# An antibody Fv against a KTSC domain-containing protein

Target, a KTSC domain-containing protein from Pseudomonadota: MNTETKERPVIAMDKVESSQIAAIGHHPETNTLAIQFAARSGTGSIYHYSNFTAEDFAAFKGAESIGSHFGKVIKPNPEKYPFVKVWPALPEAV

Starting Fv: VH: EVQLVESGGGLVQPGGSLRLSCAASGFEIEDAFIHWVRQSPGKGLEWVARIFLEFDIIRYADSVKGRFTISADTSKNTAYLQMNSLRAEDTAIYYCSRDSLERNLIFAYWGQGTLVTVSS VL: DIQMTQSPILLSASVGDRVTITCRASQDIQNSVAWYQQRTNGSPRLLIYSASRRQSGVPSRFSGSRSGTDFTLTISSLQPEDIADYYCQQLNSAPYTFGAGTKVEIK

A model of the two together, with the target as the first chain:
């Protein structure tokens, strides 16, 4: 039986003070960062970032500017922190 | 069905300019990394540039930095490669490629390519 | 820049043979390697990603493996439609460099 699934961890997120980012969360068992981005209208997109350790999350959460840390440390490094948009869900071929 | 169609190749003189297009269908171009890769007899396959439009994540190979600009237009679902100050060594077939949406930075889909010839 | 040294340049084999193509990375790149097939007048086609994972729609005779910085693409039983050029690529860091390629032909 094929048990391969596309399920993602459910990650609780806390609101943060940032013009770019509405909320962040971390799932330490899978080293997964969740970011919900701010939107001008409606609900912002949610992305999951891989390879994001508890130490990485502590640094991000404790940063003087959440938006600046994302833009300087996380966003420019897609090889280190691969990511996927988890909401809105992306269409997949069956 | 995911498809990528390159266009805009042709013959151009050294120092000239050309804009390549990568028309996407079956997905929204802002949701994926789009890469340009070129292939020539002398250098084989050579990665040129990448863009992830939603976050404006852009990177260029050193050989083209300052001369080429990657961009995208969501209203046309199309990525572009603006090539300026063209040189003979830029002669190649240019492909666009898309990642897997579940695993970025792998070259899962490729277009058919468009030929750019830079010659006097 | 990370170099990917691919060998052999040319490989002649019979239908049914086991074929092995090797790439060596100039530094540790973990599993960040992809393998591509390119038939004459065709575009590259992804076969293997993450060193050993087979892309959807790729026949099971294709497999990939890693030993340190040495990476191998194996075709367990060569078929006539496997005549093509094959390329490895590292995806650990930009620039995402390719091997020089291996031409596979049938004897």
């Amino acid at each position: 039986m094929n048990t391969e699934t596309k399920e993602r961890p459910v990650i609780a997120m806390d609101k943060v003070e940032s013009s770019q980012i509405a909320a962040i969360g971390h799932h330490p068992e899978t080293n997964t960062l969740a970011i919900q981005f701010a939107a001008r209208s409606g609900t912002g997109s949610i992305y999951h970032y891989s390879n994001f350790t508890a130490e990485d999350f502590a640094a991000f959460k404790g940063a003087e500017s959440i938006g600046s840390h994302f833009g300087k440390v996380i966003k420019p490094n897609p090889e280190k922190y691969p990511f996927v948009k988890v909401w809105p869900a992306l269409p997949e071929a069956v | 069905e995911v498809q990528l169609v390159e266009s805009g190749g042709g013959l151009v003189q050294p120092g000239g300019s050309l804009r390549l297009s990568c028309a996407a269908s079956g997905f929204e171009i802002e949701d994926a990394f789009i890469h340009w890769v070129r292939q020539s007899p002398g250098k084989g396959l050579e990665w040129v540039a990448r863009i992830f439009l939603e976050f404006d994540i852009i990177r260029y190979a050193d050989s083209v930095k300052g001369r080429f600009t990657i961009s995208a237009d969501t209203s046309k679902n199309t990525a572009y490669l603006q090539m300026n100050s063209l040189r003979a060594e830029d002669t190649a077939i240019y492909y666009c490629s898309r990642d897997s949406l579940e695993r970025n930075l792998i070259f899962a889909y490729w277009g058919q390519g468009t030929l750019v010839t830079v010659s006097s | 820049d990370i170099q990917m040294t691919q060998s052999p340049i040319l490989l002649s084999a019979s239908v049914g043979d086991r074929v092995t193509i090797t790439c060596r990375a100039s530094q540790d790149i973990q599993n960040s390697v992809a393998w591509y097939q390119q038939r004459t007048n065709g575009s590259p086609r992804l076969l293997i990603y993450s060193a050993s994972r087979r892309q959807s729609g790729v026949p099971s005779r294709f497999s990939g493996s890693r030993s340190g910085t040495d990476f191998t693409l194996t075709i367990s039983s060569l078929q006539p439609e496997d005549i093509a050029d094959y390329y490895c690529q590292q995806l650990n860091s930009a620039p995402y460099t390719f091997g020089a390629g291996t031409k596979v032909e049938i004897k």

The site centred on target Phe83, which lay against HC Phe33, Phe52, Phe55 and Ile57. Around it, target Lys85, Glu79 and Lys6 formed salt bridges with HC Asp31, Arg50 and Glu102, respectively. HC and LC denote the binder's heavy and light chains, each numbered sequentially, and residues without a chain label belong to the target.

All structures and effects on binding were computed, not measured. Each variant was compared with the template, the best design up to that point.

## 1. LC p.Ser93Arg

Predicted affinity was essentially unchanged by LC p.Ser93Arg. The serine in CDR-L3 only grazed Glu79, and arginine did the same, forming no salt bridge despite its complementary charge. The starting design remained the template.

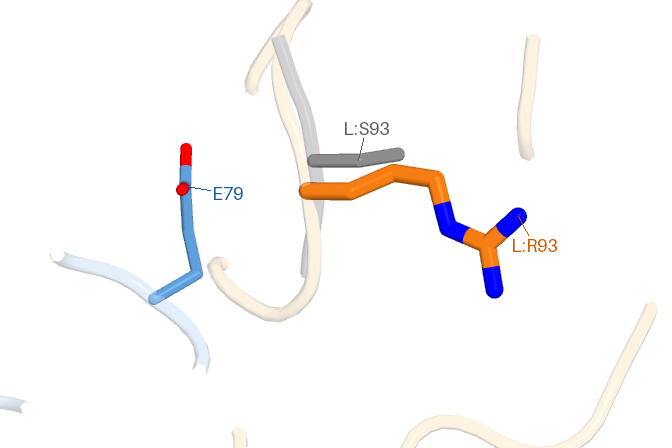
LC p.Ser93Arg near Glu79, with the old side chain gray, the new one orange and target residues blue. Only one of the repeated predictions is pictured each time, with dashes for its possible hydrogen bonds; a bond that most other predictions lack is treated as absent in the text.

## 2. LC p.Tyr96Lys

LC p.Tyr96Lys made no appreciable difference to predicted affinity. The CDR-L3 tyrosine lay against Glu79 and hydrogen-bonded to it, while lysine kept the packing and formed a salt bridge instead. One polar interaction apparently compensated for the other, and tyrosine stayed.

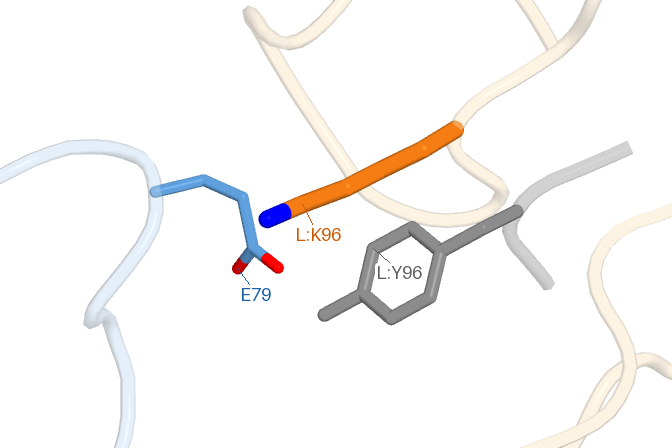
LC p.Tyr96Lys beside Glu79.

## 3. HC p.Phe33Val

With HC p.Phe33Val, predicted affinity decreased sharply. The phenylalanine in CDR-H1 had rested on Pro78 and Phe83, but the variant could not be placed reliably on the target. Valine is hydrophobic too, so the ring's reach or flat face probably mattered. The change was dropped.

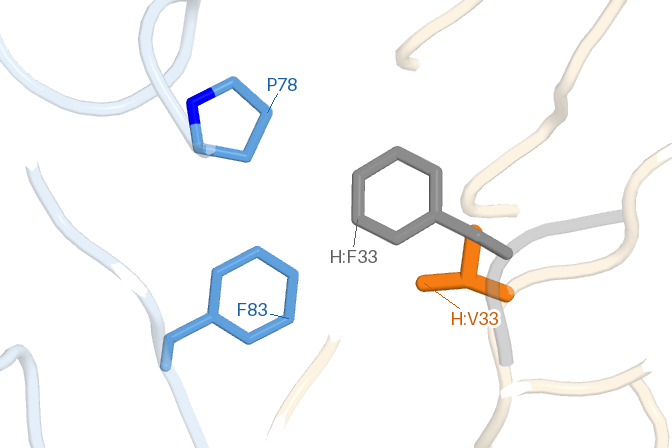
HC p.Phe33Val with Pro78 and Phe83.

## 4. LC p.Ser93Glu

Predicted affinity held steady with LC p.Ser93Glu. Like serine, glutamate made only marginal contact with Glu79, perhaps too little for their like charges to matter. The template was kept.

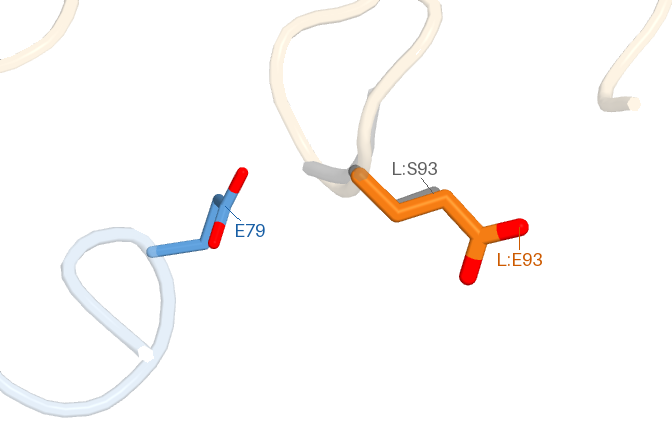
LC p.Ser93Glu near Glu79.

## 5. HC p.Phe55Leu

HC p.Phe55Leu increased predicted affinity and became the template. In CDR-H2, leucine preserved the phenylalanine's packing against Phe37, Tyr47 and Phe83 and its backbone hydrogen bond to Lys75, although it no longer packed against that lysine.

Elsewhere, HC Arg50 gained contact with Pro78, HC Glu54 hydrogen-bonded to Ser45, and HC Asp56 made a backbone hydrogen bond to Lys75. A smaller hydrophobic side chain may have let the loop settle more closely onto the aromatic patch.

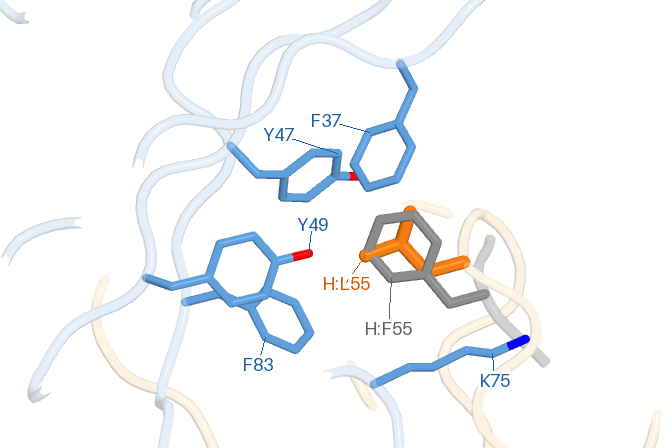
HC p.Phe55Leu among Phe37, Tyr47, Tyr49, Lys75 and Phe83.

## 6. HC p.Ile57Val

The HC p.Ile57Val variant matched the template in predicted affinity and was not adopted. Isoleucine in CDR-H2 touched Lys75 and Phe83, whereas the shorter valine touched Lys75 and Pro78. Exchanging one nonpolar contact for another seemed to cost little.

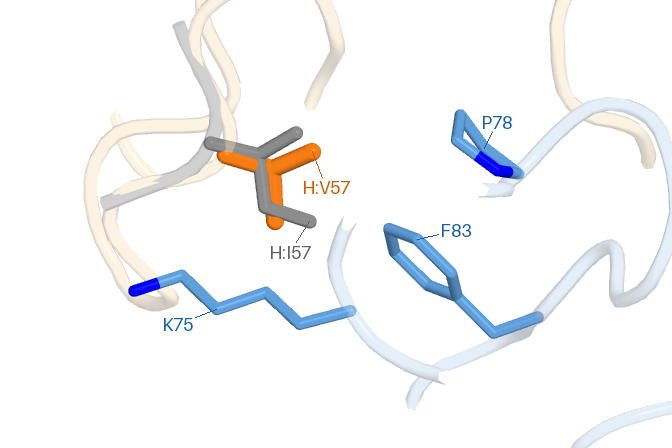
HC p.Ile57Val with Lys75, Pro78 and Phe83.

## 7. HC p.Asn104Ile

HC p.Asn104Ile left predicted affinity about where it was. The CDR-H3 asparagine lay against Phe83 and hydrogen-bonded to its backbone. Isoleucine lost that bond but packed against both Pro82 and Phe83, which may have offset the loss. Asparagine was retained.

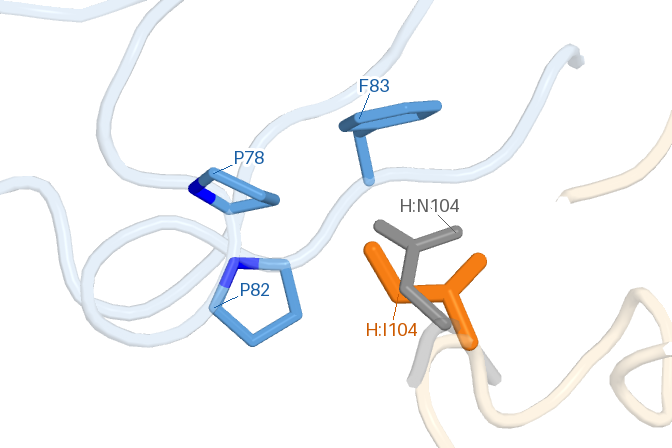
HC p.Asn104Ile with Pro78, Pro82 and Phe83.

## 8. HC p.Phe27Trp

No clear shift in predicted affinity followed HC p.Phe27Trp. Neither aromatic residue made lasting contact with the target from this CDR-H1 position. HC Glu102 gained packing against Lys6 without evident benefit, and the template stood.

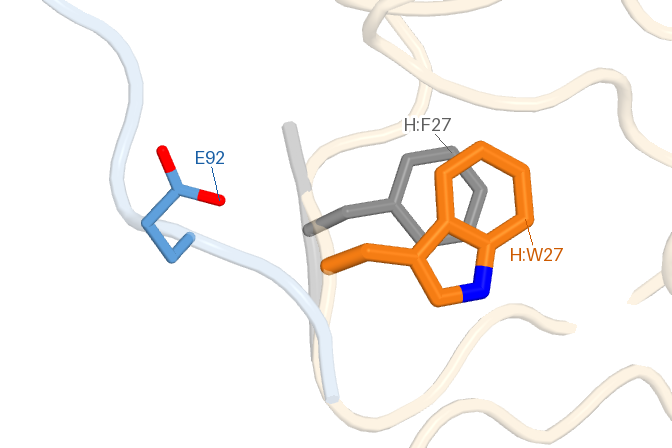
HC p.Phe27Trp shown with Glu92.

## 9. HC p.Leu105Thr

Predicted affinity was similar after HC p.Leu105Thr. Leucine in CDR-H3 covered Pro78 and Glu79, while the smaller, more polar threonine reached only Glu79. The proline contact thus appeared dispensable here, though the change was not carried forward.

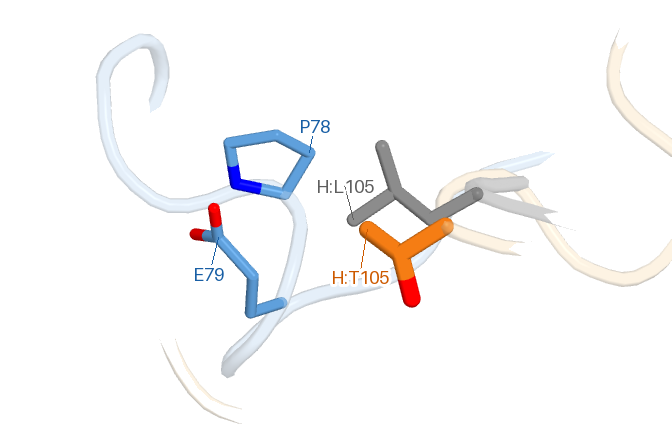
HC p.Leu105Thr with Pro78 and Glu79.

## 10. HC p.Phe27Asp

HC p.Phe27Asp decreased predicted affinity and was discarded. Neither residue consistently touched the target, so direct contacts did not explain the result. Since tryptophan had been tolerated, an aromatic side chain here may support the shape of CDR-H1 in a way that a small, charged one cannot.

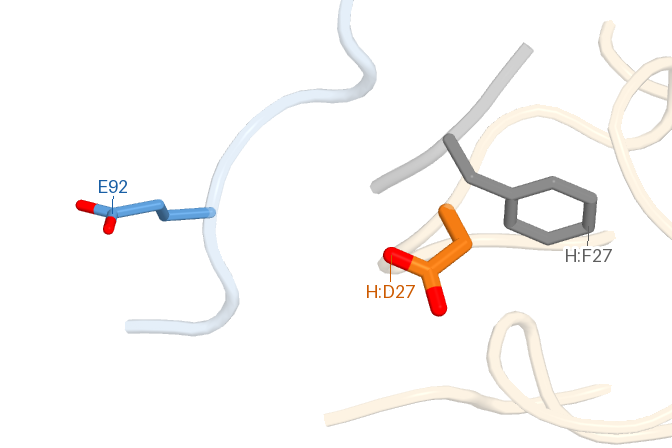
HC p.Phe27Asp shown with Glu92.

## 11. HC p.Leu55Lys

A large decrease in predicted affinity came with HC p.Leu55Lys. Leucine had nestled against Phe37, Tyr47 and Phe83, but lysine left the complex with no dependable binding orientation. Burying a charge in a patch that accepted phenylalanine and leucine was probably too costly. Leucine stayed.

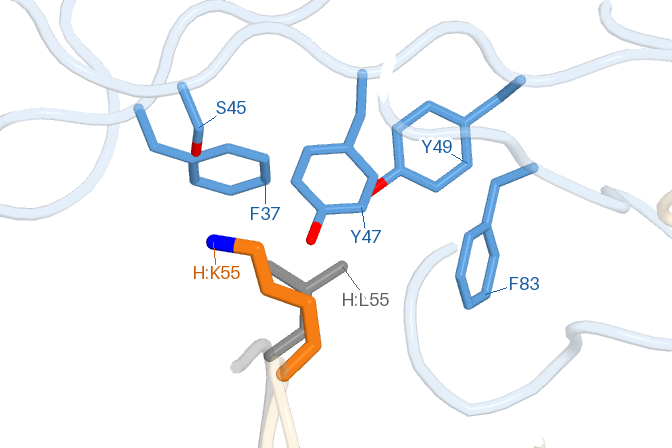
HC p.Leu55Lys among Phe37, Ser45, Tyr47, Tyr49 and Phe83.

## 12. HC and LC template with LC p.Ser93Lys

LC p.Ser93Lys had little effect on predicted affinity and was set aside. Lysine, like serine, merely brushed Glu79, suggesting again that this position was too peripheral for charge to count.

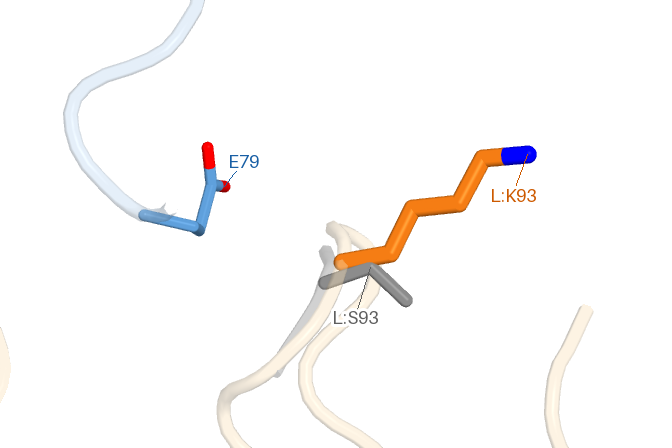
LC p.Ser93Lys near Glu79.

## 13. HC p.Asp31Gly

Predicted affinity decreased with HC p.Asp31Gly. The CDR-H1 aspartate had formed a salt bridge with Lys85 and rested against Leu90, whereas glycine made no persistent contact. HC Glu54 also lost its packing against Tyr47. The missing charge pair was a likely cause, though lost packing and a more flexible loop could have contributed. Aspartate was kept.

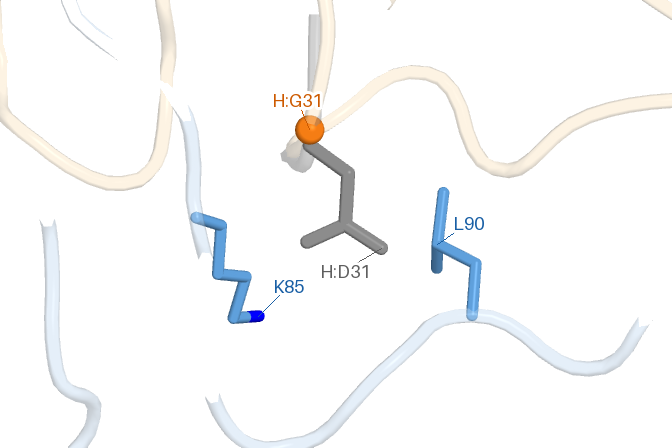
HC p.Asp31Gly with Lys85 and Leu90.

## 14. LC p.Ser93Arg

On the template carrying HC Leu55, LC p.Ser93Arg again left predicted affinity about level. Arginine engaged Glu79 no more than serine did, and a new contact between HC Asn104 and Pro82 brought no apparent advantage. Serine remained.

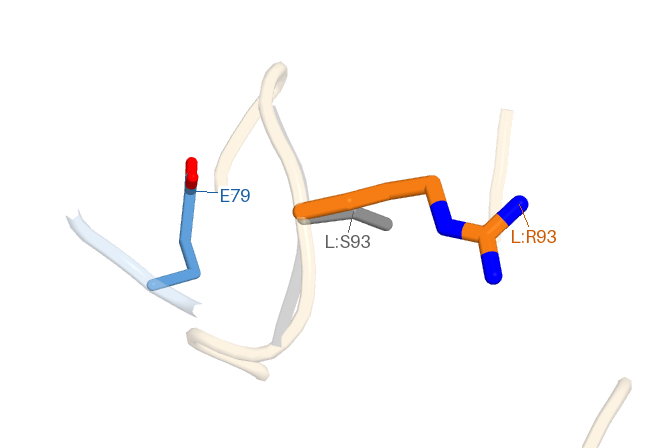
LC p.Ser93Arg near Glu79.

## 15. HC p.Leu101Arg

Predicted affinity increased with HC p.Leu101Arg, making this variant the template. Leucine in CDR-H3 had touched Leu90, and arginine kept that contact while extending to Glu92. The gain came despite HC Glu54 losing its packing against Tyr47.

Arginine's aliphatic stem can cover a leucine while its positive tip approaches an acidic residue. That combination plausibly suited this spot, although no salt bridge with Glu92 was seen.

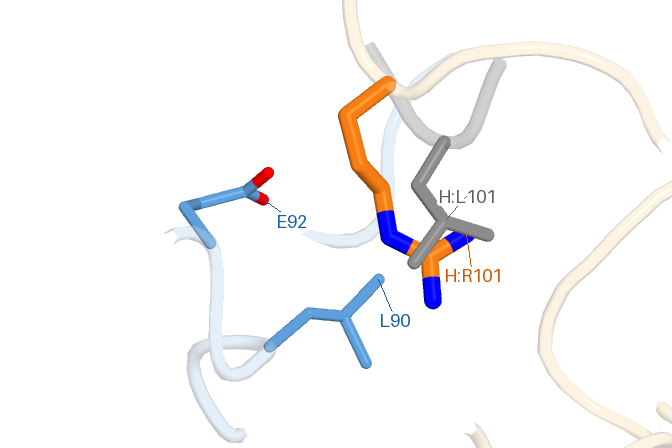
HC p.Leu101Arg with Leu90 and Glu92.

## 16. HC p.Arg101Tyr

Relative to the template, HC p.Arg101Tyr decreased predicted affinity. Tyrosine packed against Leu90 and Glu92 just as arginine had, and HC Asn104 gained packing against Phe83. Reaching Glu92 therefore seemed insufficient, pointing to arginine's charge or flexibility as its advantage. Arginine was retained.

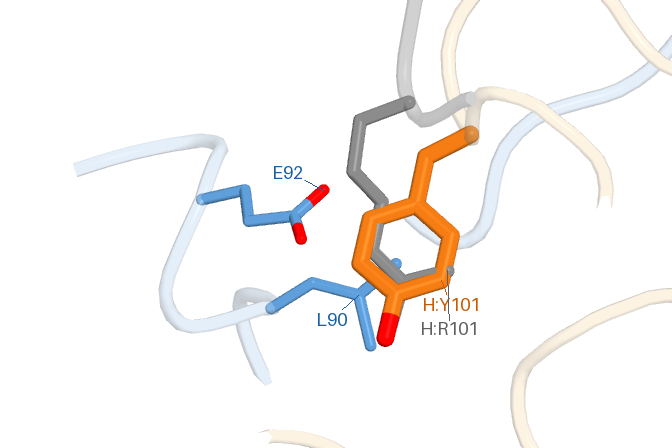
HC p.Arg101Tyr with Leu90 and Glu92.

## 17. HC p.Asn104Phe

HC p.Asn104Phe led to a decrease in predicted affinity and was not kept. Asparagine touched Pro82 and hydrogen-bonded to the Phe83 backbone, while phenylalanine spread over Pro82, Phe83 and Val84 without that bond. Isoleucine had lost the same bond without penalty on an earlier template, so the ring's bulk or shape was probably part of the problem.

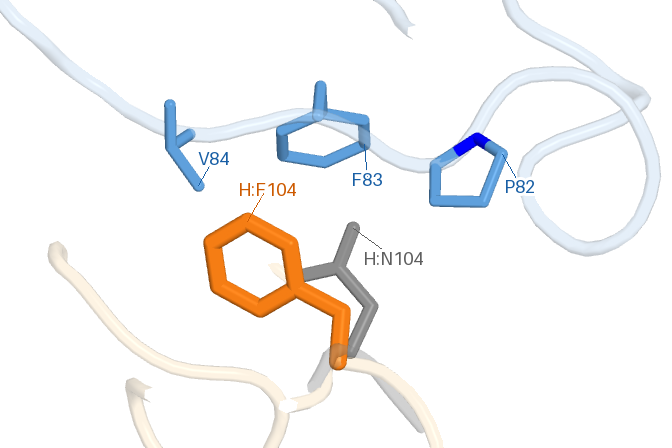
HC p.Asn104Phe with Pro82, Phe83 and Val84.

## The resulting design

The best design was variant 15, HC p.Phe55Leu + p.Leu101Arg, with the LC unchanged. Its predicted affinity was far higher than that of the starting Fv, and its interface was modelled with confidence.

Final Fv: VH: EVQLVESGGGLVQPGGSLRLSCAASGFEIEDAFIHWVRQSPGKGLEWVARIFLELDIIRYADSVKGRFTISADTSKNTAYLQMNSLRAEDTAIYYCSRDSRERNLIFAYWGQGTLVTVSS VL: DIQMTQSPILLSASVGDRVTITCRASQDIQNSVAWYQQRTNGSPRLLIYSASRRQSGVPSRFSGSRSGTDFTLTISSLQPEDIADYYCQQLNSAPYTFGAGTKVEIK

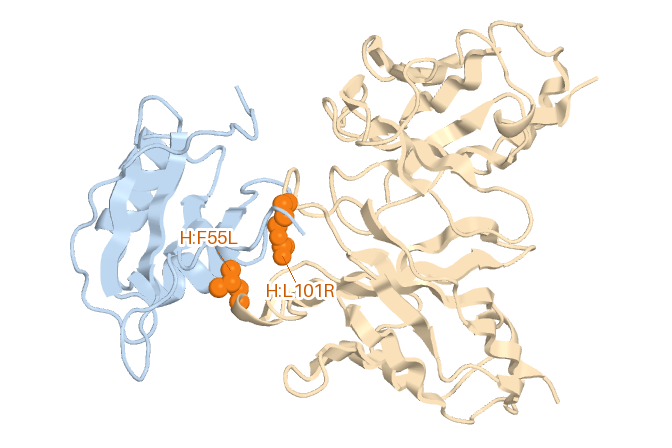
The final complex, with the target pale blue, the binder pale orange and side chains differing from the start as orange spheres.

## What the predictions favored

The core of the site called for well-fitted hydrophobic side chains. The predictions favored phenylalanine at HC 33 against Pro78 and Phe83, and leucine over phenylalanine at HC 55 against Phe37, Tyr47 and Phe83. Valine at HC 33 and lysine at HC 55 were the changes most strongly disfavored.

Around that core, the predictions favored complementary charge: aspartate at HC 31 facing Lys85, and arginine at HC 101 spanning Leu90 and Glu92. The final model also paired HC Glu54 with Lys85 and HC Arg50 with Glu79, though neither binder position was varied. HC 104 accepted asparagine or isoleucine, and HC 27, away from direct contact, accepted phenylalanine or tryptophan. HC 57, HC 105, LC 93 and LC 96 tolerated the changes tried but offered no gain.

Beyond the two core changes, the predictions argued against glycine at HC 31, aspartate at HC 27, tyrosine in place of HC Arg101 and phenylalanine at HC 104. The last two showed that matching or extending the packing did not guarantee higher predicted affinity.